User: The target is plasmid stabilization protein, from an unclassified member of the Elusimicrobiota, and a phenylalanine on one of its helices sits in the middle of the binding site. How does the starting minibinder meet it?

Target sequence: MRIRYLTSFTRTFEYLSQQEQTKTADTISELVNFLDKKTHPSKGLGVKKLRKNLYEVRVNIKTRILFKILPDLIAFVIIGSHDEIKRYLNNL

Starting binder sequence: MRRLSRRQRRELARLFRVFARLVRRAYRSYYRKHGPGGPGPEPPRYLQFLFDMFFSMIDELLEA

Computed backbone of the complex, before any changes:
């Protein structure tokens, strides 16, 4: 399974605190292991489907990652609050 | 050079600056916890994540 990080993801990632950046990396590693190998995610890995092929996963109480699942590809789109993700999706 | 537009060259330069800042930040945080004379190993999984992200973006920019 291939992984892509869109420019929009990197732009939102760079503004995170160091703690959130580290937590984001851990969250992505856990998510990829779950999706690639069907391993059991750690308790509380909060994945929610938003639309066809569009999902979010929780990093902490306030911060989530928007990603796409396509055939043989995971694309990371943005990091943000619930409202920031909603606003991004409304501008699609 | 070959197939890089002016916009692609600017974006690539931006990506290198962002990556360098993130790596420097990670090293600074690691050494703050362990000190300059500490164990000295590479900060482990987080640096690998940063490299993977950076190379993925370079590939996407160049459409390699």
């Amino acid at each position: 399974m291939r992984i892509r990080y869109l420019t929009s993801f990197t732009r939102t990632f760079e503004y995170l605190s160091q703690q959130e950046q580290t937590k984001t990396a851990d969250t992505i590693s856990e998510l990829v292991n779950f999706l690639d190998k069907k391993t059991h995610p750690s308790k509380g890995l909060g994945v929610k489907k938003l639309r066809k092929n569009l999902y979010e996963v929780r990093v902490n109480i306030k911060t989530r990652i928007l990603f796409k699942i396509l055939p043989d590809l995971i694309a990371f789109v943005i990091i943000g609050s619930h409202d920031e993700i909603k606003r991004y999706l409304n501008n699609l | 050079m070959r197939r890089l537009s002016r916009r692609q060259r600017r974006e690539l330069a931006r990506l290198f600056r962002v990556f360098a800042r993130l790596v420097r930040r990670a090293y600074r945080s690691y050494y703050r916890k362990h000190g300059p004379g500490g164990p000295g190993p590479e900060p482990p999984r987080y640096l690998q994540f940063l490299f993977d992200m950076f190379f993925s973006m370079i590939d996407e920019l160049l459409e390699a």

Reply: That residue is the target's F13. With Y5, F9, A25 and I28 it forms a greasy patch, edged by polar side chains such as E14, Q18 and Q21. The binder lays two helices across it. From helix 1, L22 reaches F13, while R21 and R25 meet the polar edge. From helix 2, Y46, F49, L50 and M53 all touch F13. Every pose and every binding result discussed here is calculated by computer; none has been measured at the bench.

User: Take V18R with M57Y. In the binder, V18 lies against the target's E14 on helix 1, and M57 against T10 on helix 2. What happens?

Reply: The mutant comes out behind in the prediction, so the start remains the running best. Its pose is too uncertain to read new contacts. Tyrosine's extra bulk may suit the place beside T10 poorly, but the two mutations are not separated.

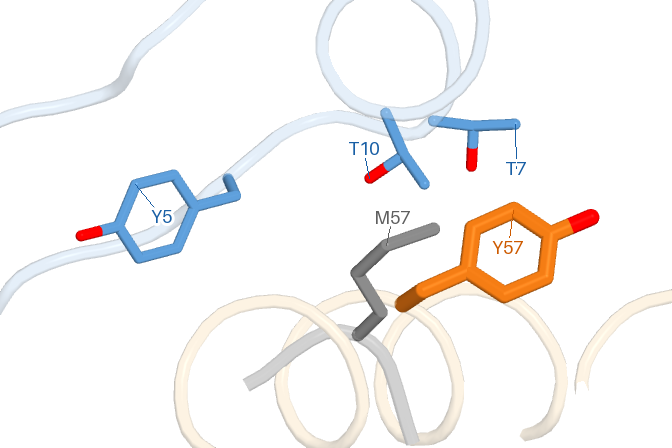
Binder mutation M57Y near the target's Y5, T7 and T10, with the old side chain in gray, the new one in orange and the target in blue. The close-ups each come from a single predicted structure, whose polar contacts are dashed; the text follows the consensus of the predictions, so the two can differ.

User: And V18T alone, at that same spot beside E14?

Reply: Predicted binding is essentially unchanged, and the mutation is not carried forward. T18 still touches the target's E14 and adds a hydrogen bond to it. That bond probably does little more than offset the loss of a greasier side chain.

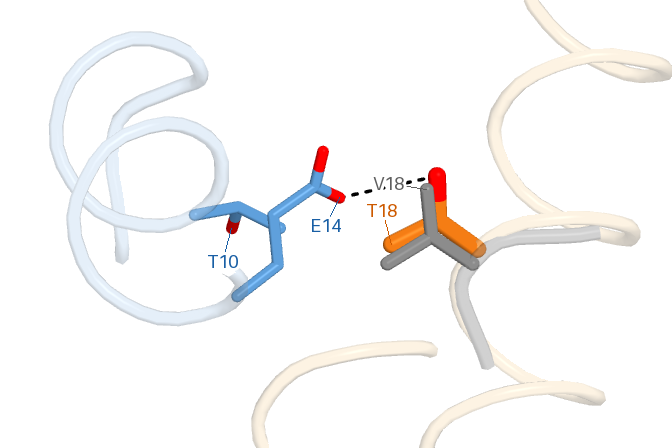
Binder mutation V18T beside the target's T10 and E14.

User: Next, L22H with D52Q. L22 presses on the target's F13; D52 only grazes Y5.

Reply: Predicted affinity falls, and the starting design stays in place. The modelled contacts are not dependable here. Histidine is more polar than leucine, so it is likely a weaker partner for F13, though D52Q may share the blame.

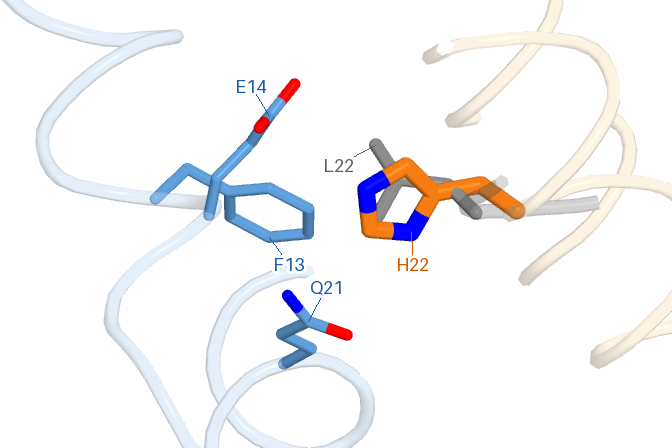
Binder mutation L22H near the target's F13, E14 and Q21.

User: What about R25Y with S56V? R25's side chain hydrogen-bonds to the backbone of the target's L16 and to Q21, and lies along Q18. S56's side chain hydrogen-bonds to the backbone of Y5 and touches that residue.

Reply: This pair is predicted to diminish binding, so the running best does not move. No trustworthy pose shows what replaces those contacts. Losing arginine's charged, polar end is a plausible cost; the share due to S56V is unknown.

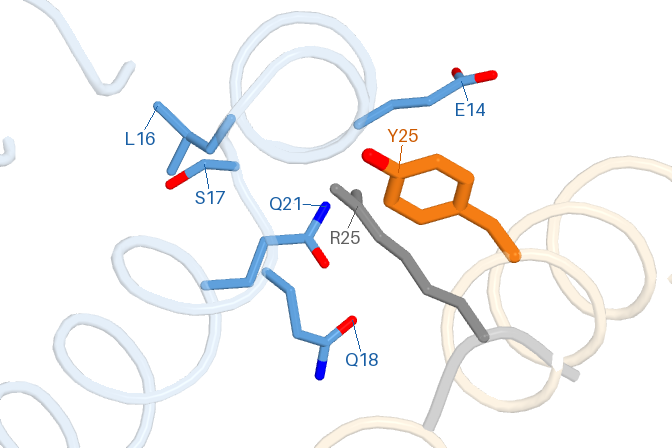
Binder mutation R25Y near the target's E14, L16, S17, Q18 and Q21.

User: Now A26L, on helix 1, where A26 makes only slight contact with the target's Q18.

Reply: It makes no real difference to predicted binding, and the start is kept. L26 also makes only slight contact with Q18, so the added greasy bulk apparently finds little to hold on the target.

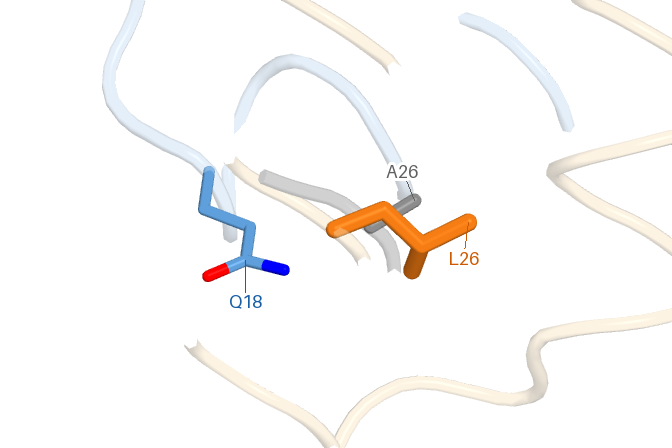
Binder mutation A26L beside the target's Q18.

User: Try A26V with M53D. A26 is the residue just discussed; M53 rests on the target's Y5, F9 and F13.

Reply: The mutant falls far behind in the prediction and is dropped. Its contacts cannot be read with confidence. A negative charge placed among three aromatic residues is the likely problem, although A26V came along with it.

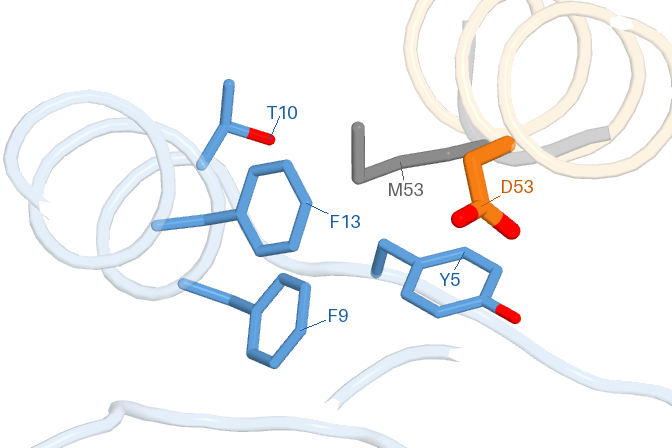
Binder mutation M53D, laid onto the earlier design's pose, near the target's Y5, F9, T10 and F13.

User: S56A, by itself? It removes the side chain that hydrogen-bonds to the backbone of the target's Y5.

Reply: Predicted binding is improved, and this mutant becomes the running best. A56 still touches Y5, without the hydrogen bond. A small nonpolar side chain probably suits this spot because it has no polar group to strip of water.

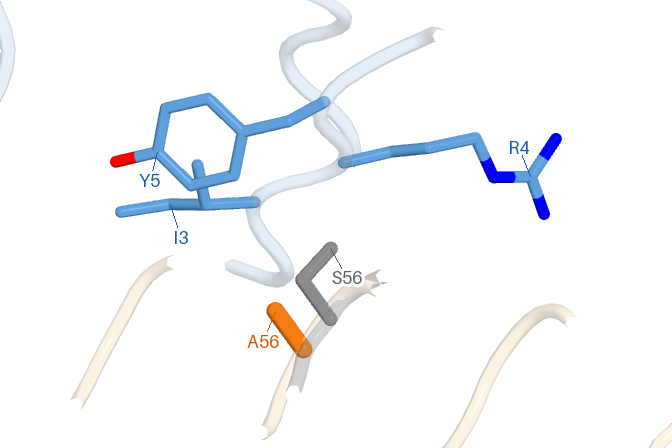
Binder mutation S56A near the target's I3, R4 and Y5.

User: On top of S56A, take S29T with E63R. S29 just brushes the target's Q18, and E63 forms a salt bridge with R2.

Reply: The pair is predicted to boost binding, and both mutations are carried forward. T29 now rests on Q18, and Y46 gains a hydrogen bond to Q21. R63 lies against R2 despite their like charges, so the contacts at that position do not explain the gain. T29's fuller contact might contribute, but neither mutation is isolated.

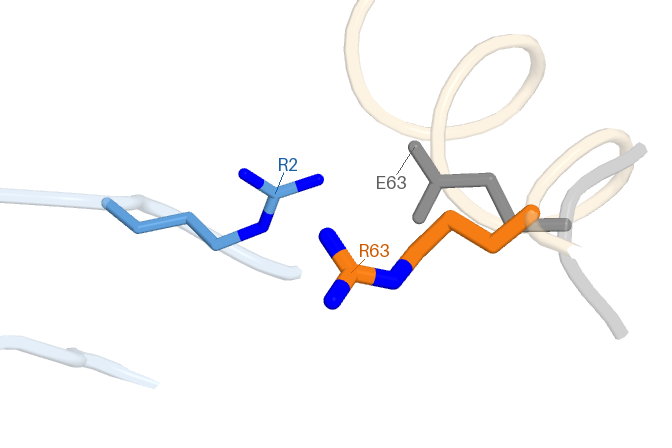
Binder mutation E63R beside the target's R2.

User: From this new running best, R21Y with L22M. R21 forms a salt bridge with the target's E14; L22 touches F13 and E14.

Reply: Predicted affinity falls sharply, and neither mutation is kept. Y21 has no steady contact with the target, and M22 keeps F13 but not E14. Nearby, R25 loses S17, and Y46 loses F13 and A25. Giving up the salt bridge is a likely cost, but L22M's part cannot be told from this mutant.

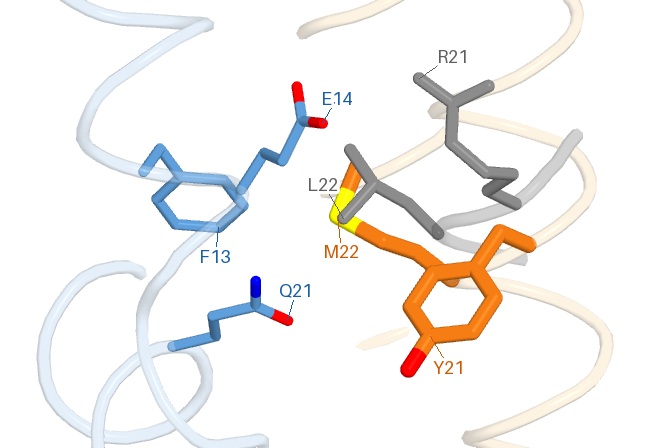
Binder mutations R21Y and L22M near the target's F13, E14 and Q21.

User: V18T again, this time with L22H? V18 touches the target's E14, and L22 touches F13 and E14.

Reply: This mutant comes out far behind, leaving the running best as it was. Its pose is unclear. Since V18T alone made little difference in the starting design, the more polar histidine at position 22 is the likelier cause.

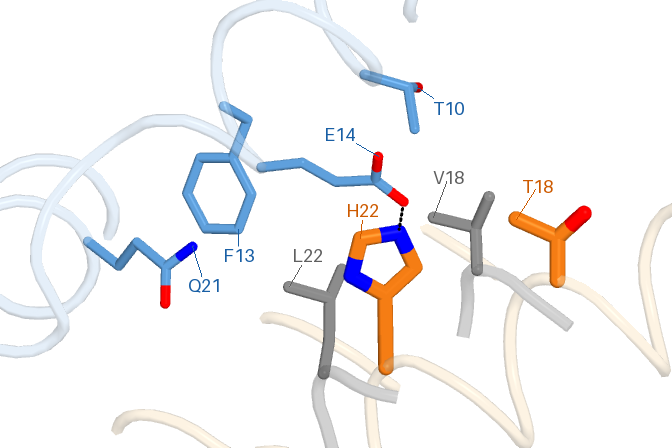
Binder mutations V18T and L22H near the target's T10, F13, E14 and Q21.

User: M57N alone? M57 now touches the target's Y5 as well as T10.

Reply: Predicted binding is strongly reduced, so M57 stays. N57 touches Y5 and its side chain hydrogen-bonds to that residue's backbone, but contact with T10 is gone. E60 also loses its salt bridge with R4, and R25 its contact with Q18. The new hydrogen bond probably does not repay the lost greasy contact.

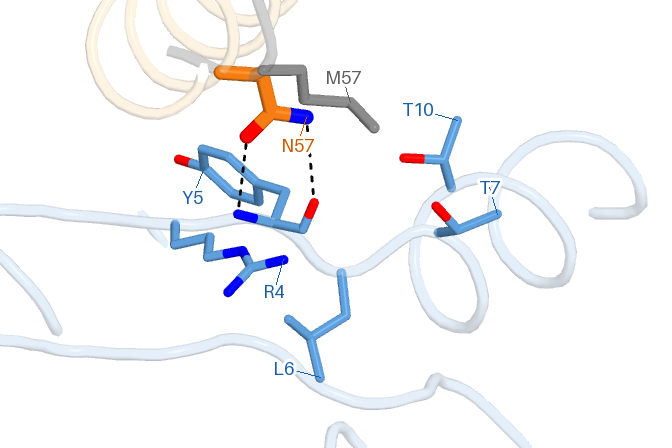
Binder mutation M57N near the target's R4, Y5, L6, T7 and T10.

User: And L22M without any partner? L22 still rests on F13 and E14.

Reply: It is far behind in the prediction, and L22 is retained. M22 touches the same two target residues, so its own contacts do not explain the drop. Around it, R25 loses S17 and its hydrogen bond to Q21, and Y46 loses A25. Methionine's different shape may disturb these neighbors.

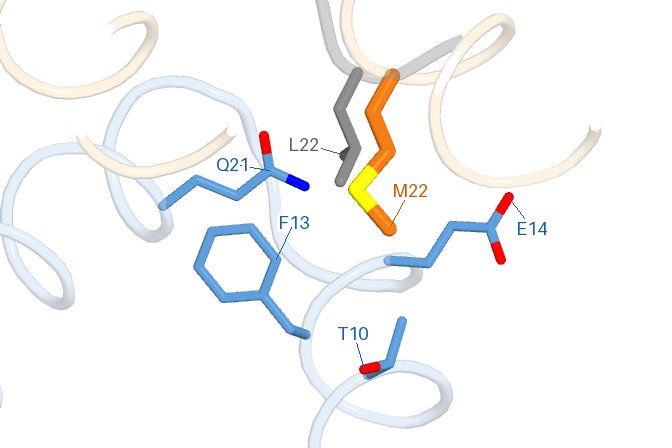
Binder mutation L22M near the target's T10, F13, E14 and Q21.

User: G40T with M57N? G40 is in the loop, away from the target, and M57 touches Y5 and T10.

Reply: Predicted affinity drops heavily, and the running best holds. T40 touches nothing on the target. N57 again hydrogen-bonds to the backbone of Y5 and loses T10. R25 gives up S17 and Q21 while gaining a hydrogen bond to the backbone of E14. M57N did similar harm alone, so it is the likely cause here.

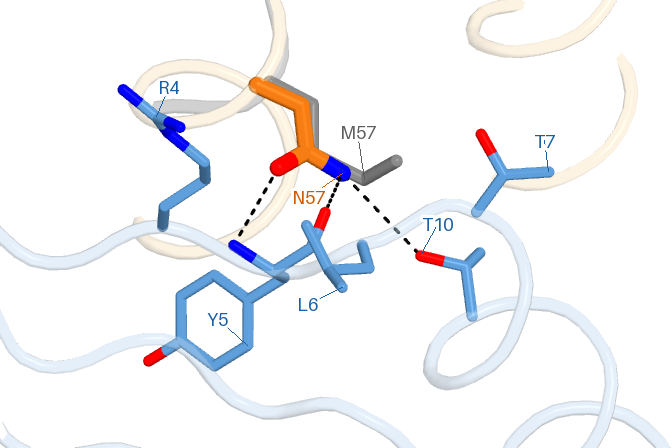
Binder mutation M57N, from the mutant that also carries G40T, near the target's R4, Y5, L6, T7 and T10.

User: E42M in the loop with L61V on helix 2? Neither old residue has a steady contact with the target.

Reply: The mutant comes out ahead, becoming the running best with both mutations. M42 and V61 do not touch the target either. Elsewhere, R14 gains a hydrogen bond to T7, while R25 loses Q18 and R63 loses R2. These mixed shifts do not clearly explain the gain, nor which mutation brings it.

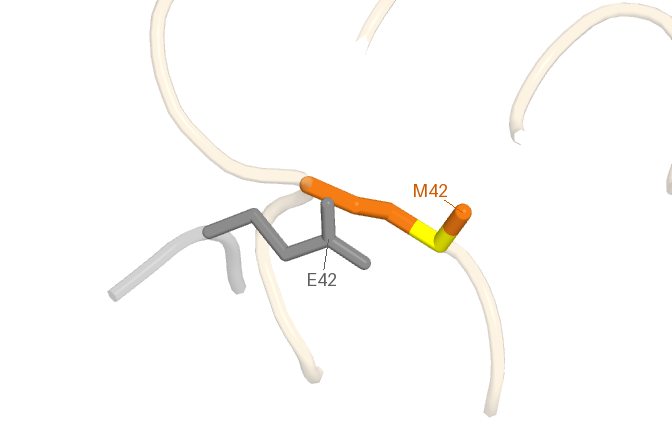
Binder mutation E42M, with no target residue close enough to be drawn.

User: From there, L22M with Y46I. L22 touches F13 and E14; Y46 spans the target's F13, Q21, T22 and A25.

Reply: Predicted binding is greatly reduced, and both old residues stay. M22 keeps its contacts, but I46 holds only Q21. F49 gains F9 and L50 gains F13, evidently without making up the loss. Isoleucine lacks tyrosine's broad ring, a plausible cost on top of L22M, which was harmful alone.

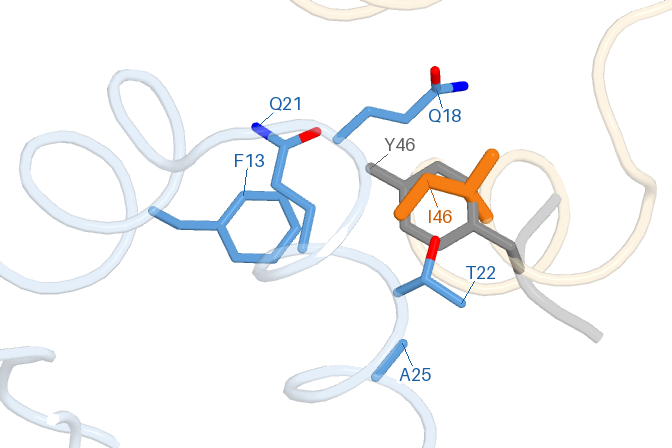
Binder mutation Y46I, from the mutant that also carries L22M, near the target's F13, Q18, Q21, T22 and A25.

User: Y46I with M57N? That changes the residue spanning F13, Q21, T22 and A25, and the one resting on Y5 and T10.

Reply: This mutant is behind too, and is not adopted. I46 touches only Q18 and Q21, while N57 trades T10 for a hydrogen bond to the backbone of Y5. R45 gains a hydrogen bond to the backbone of A25, but L22 loses F13. Less greasy contact is the likely reason, with the two shares unseparated.

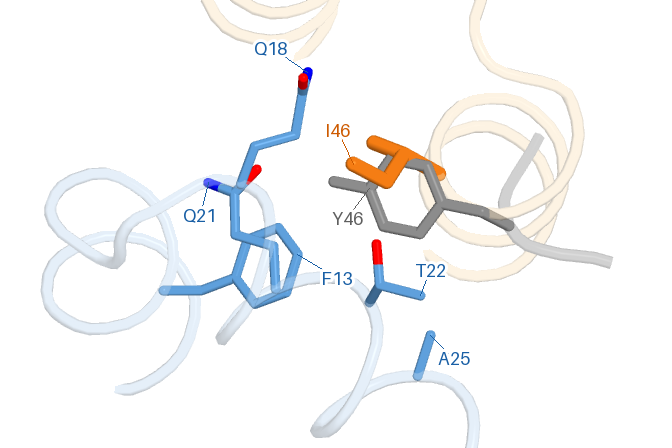
Binder mutation Y46I, from the mutant that also carries M57N, near the target's F13, Q18, Q21, T22 and A25.

User: R25I with Y46F? R25 hydrogen-bonds to Q21 and the backbone of L16 and touches S17; Y46 has the contacts just described.

Reply: Predicted affinity falls a long way, so neither is carried forward. F46 keeps all four of tyrosine's target contacts, whereas I25 has no steady one. That points to the loss of arginine's polar contacts, though Y46F is not cleared.

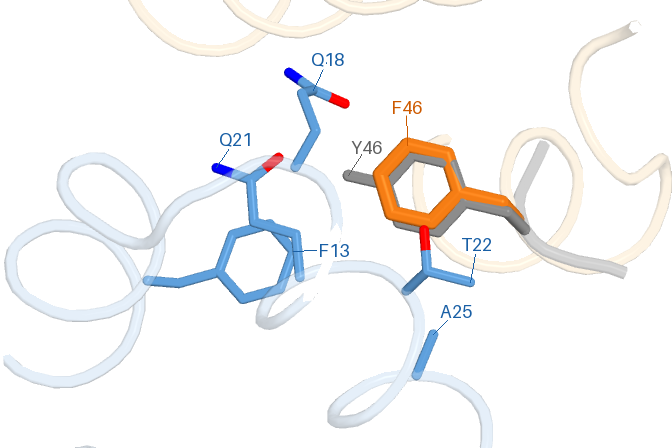
Binder mutation Y46F near the target's F13, Q18, Q21, T22 and A25.

User: F16R with Y46I? F16 does not touch the target; Y46 still spans its four residues.

Reply: The mutant lands far behind, and the running best stands. R16 makes no target contact, and I46 keeps only Q21. R25 loses S17 and Q21, and Y30 loses its hydrogen bond to T22. The smaller, ringless side chain at 46 probably costs contact, but F16R's effect is unknown.

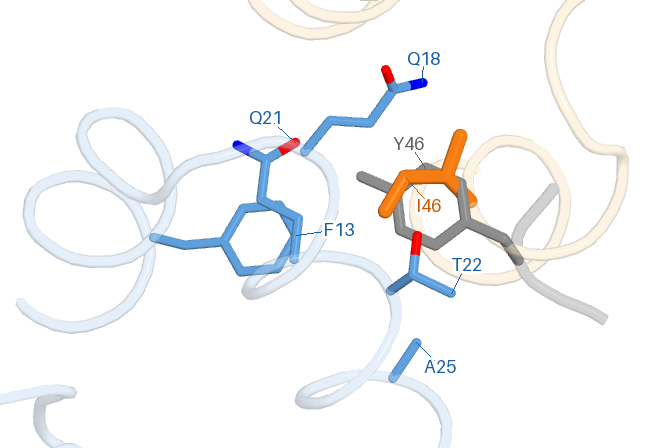
Binder mutation Y46I, from the mutant that also carries F16R, near the target's F13, Q18, Q21, T22 and A25.

User: Which design is the overall best, then, and what does this target want from a binder?

Reply: The overall best carries S29T, E42M, S56A, L61V and E63R, and is predicted to bind far better than the start.

Final binder sequence: MRRLSRRQRRELARLFRVFARLVRRAYRTYYRKHGPGGPGPMPPRYLQFLFDMFFAMIDEVLRA

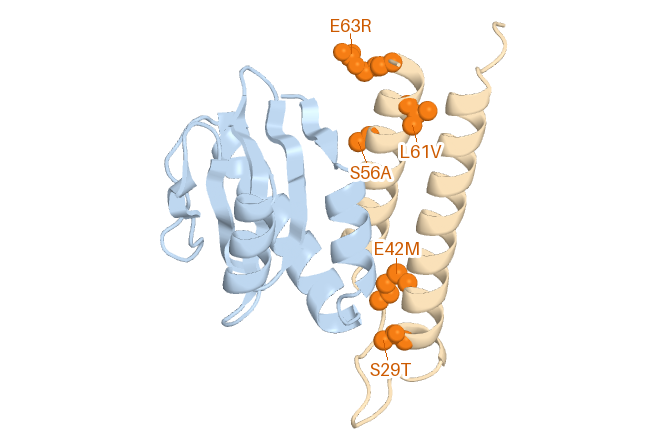
The whole final complex, with the target in pale blue, the binder in pale orange and the changed side chains as orange spheres.

The predictions favor a greasy surface over the target's F13, Y5 and F9. At position 22 that means leucine: methionine alone is costly, and histidine does badly in both pairs. At 57 they favor methionine over asparagine, despite the latter's hydrogen bond. At 53, methionine looks far safer than aspartate, and at 46 a broad aromatic ring looks better than isoleucine, though those changes were only seen in company.

Along the polar edge, the predictions favor arginine at 25, reaching L16 and Q21, and probably at 21, facing E14. Beside Y5, position 56 wants something small and nonpolar: alanine beats serine, while valine remains unsettled. Positions 18 and 26 are more forgiving, as V18T and A26L alone change little.

S29T with E63R, and E42M with L61V, help as pairs, for reasons the contacts leave open. What to avoid, on these predictions, is putting charge or extra polarity into the greasy center, or trading away R25's polar contacts.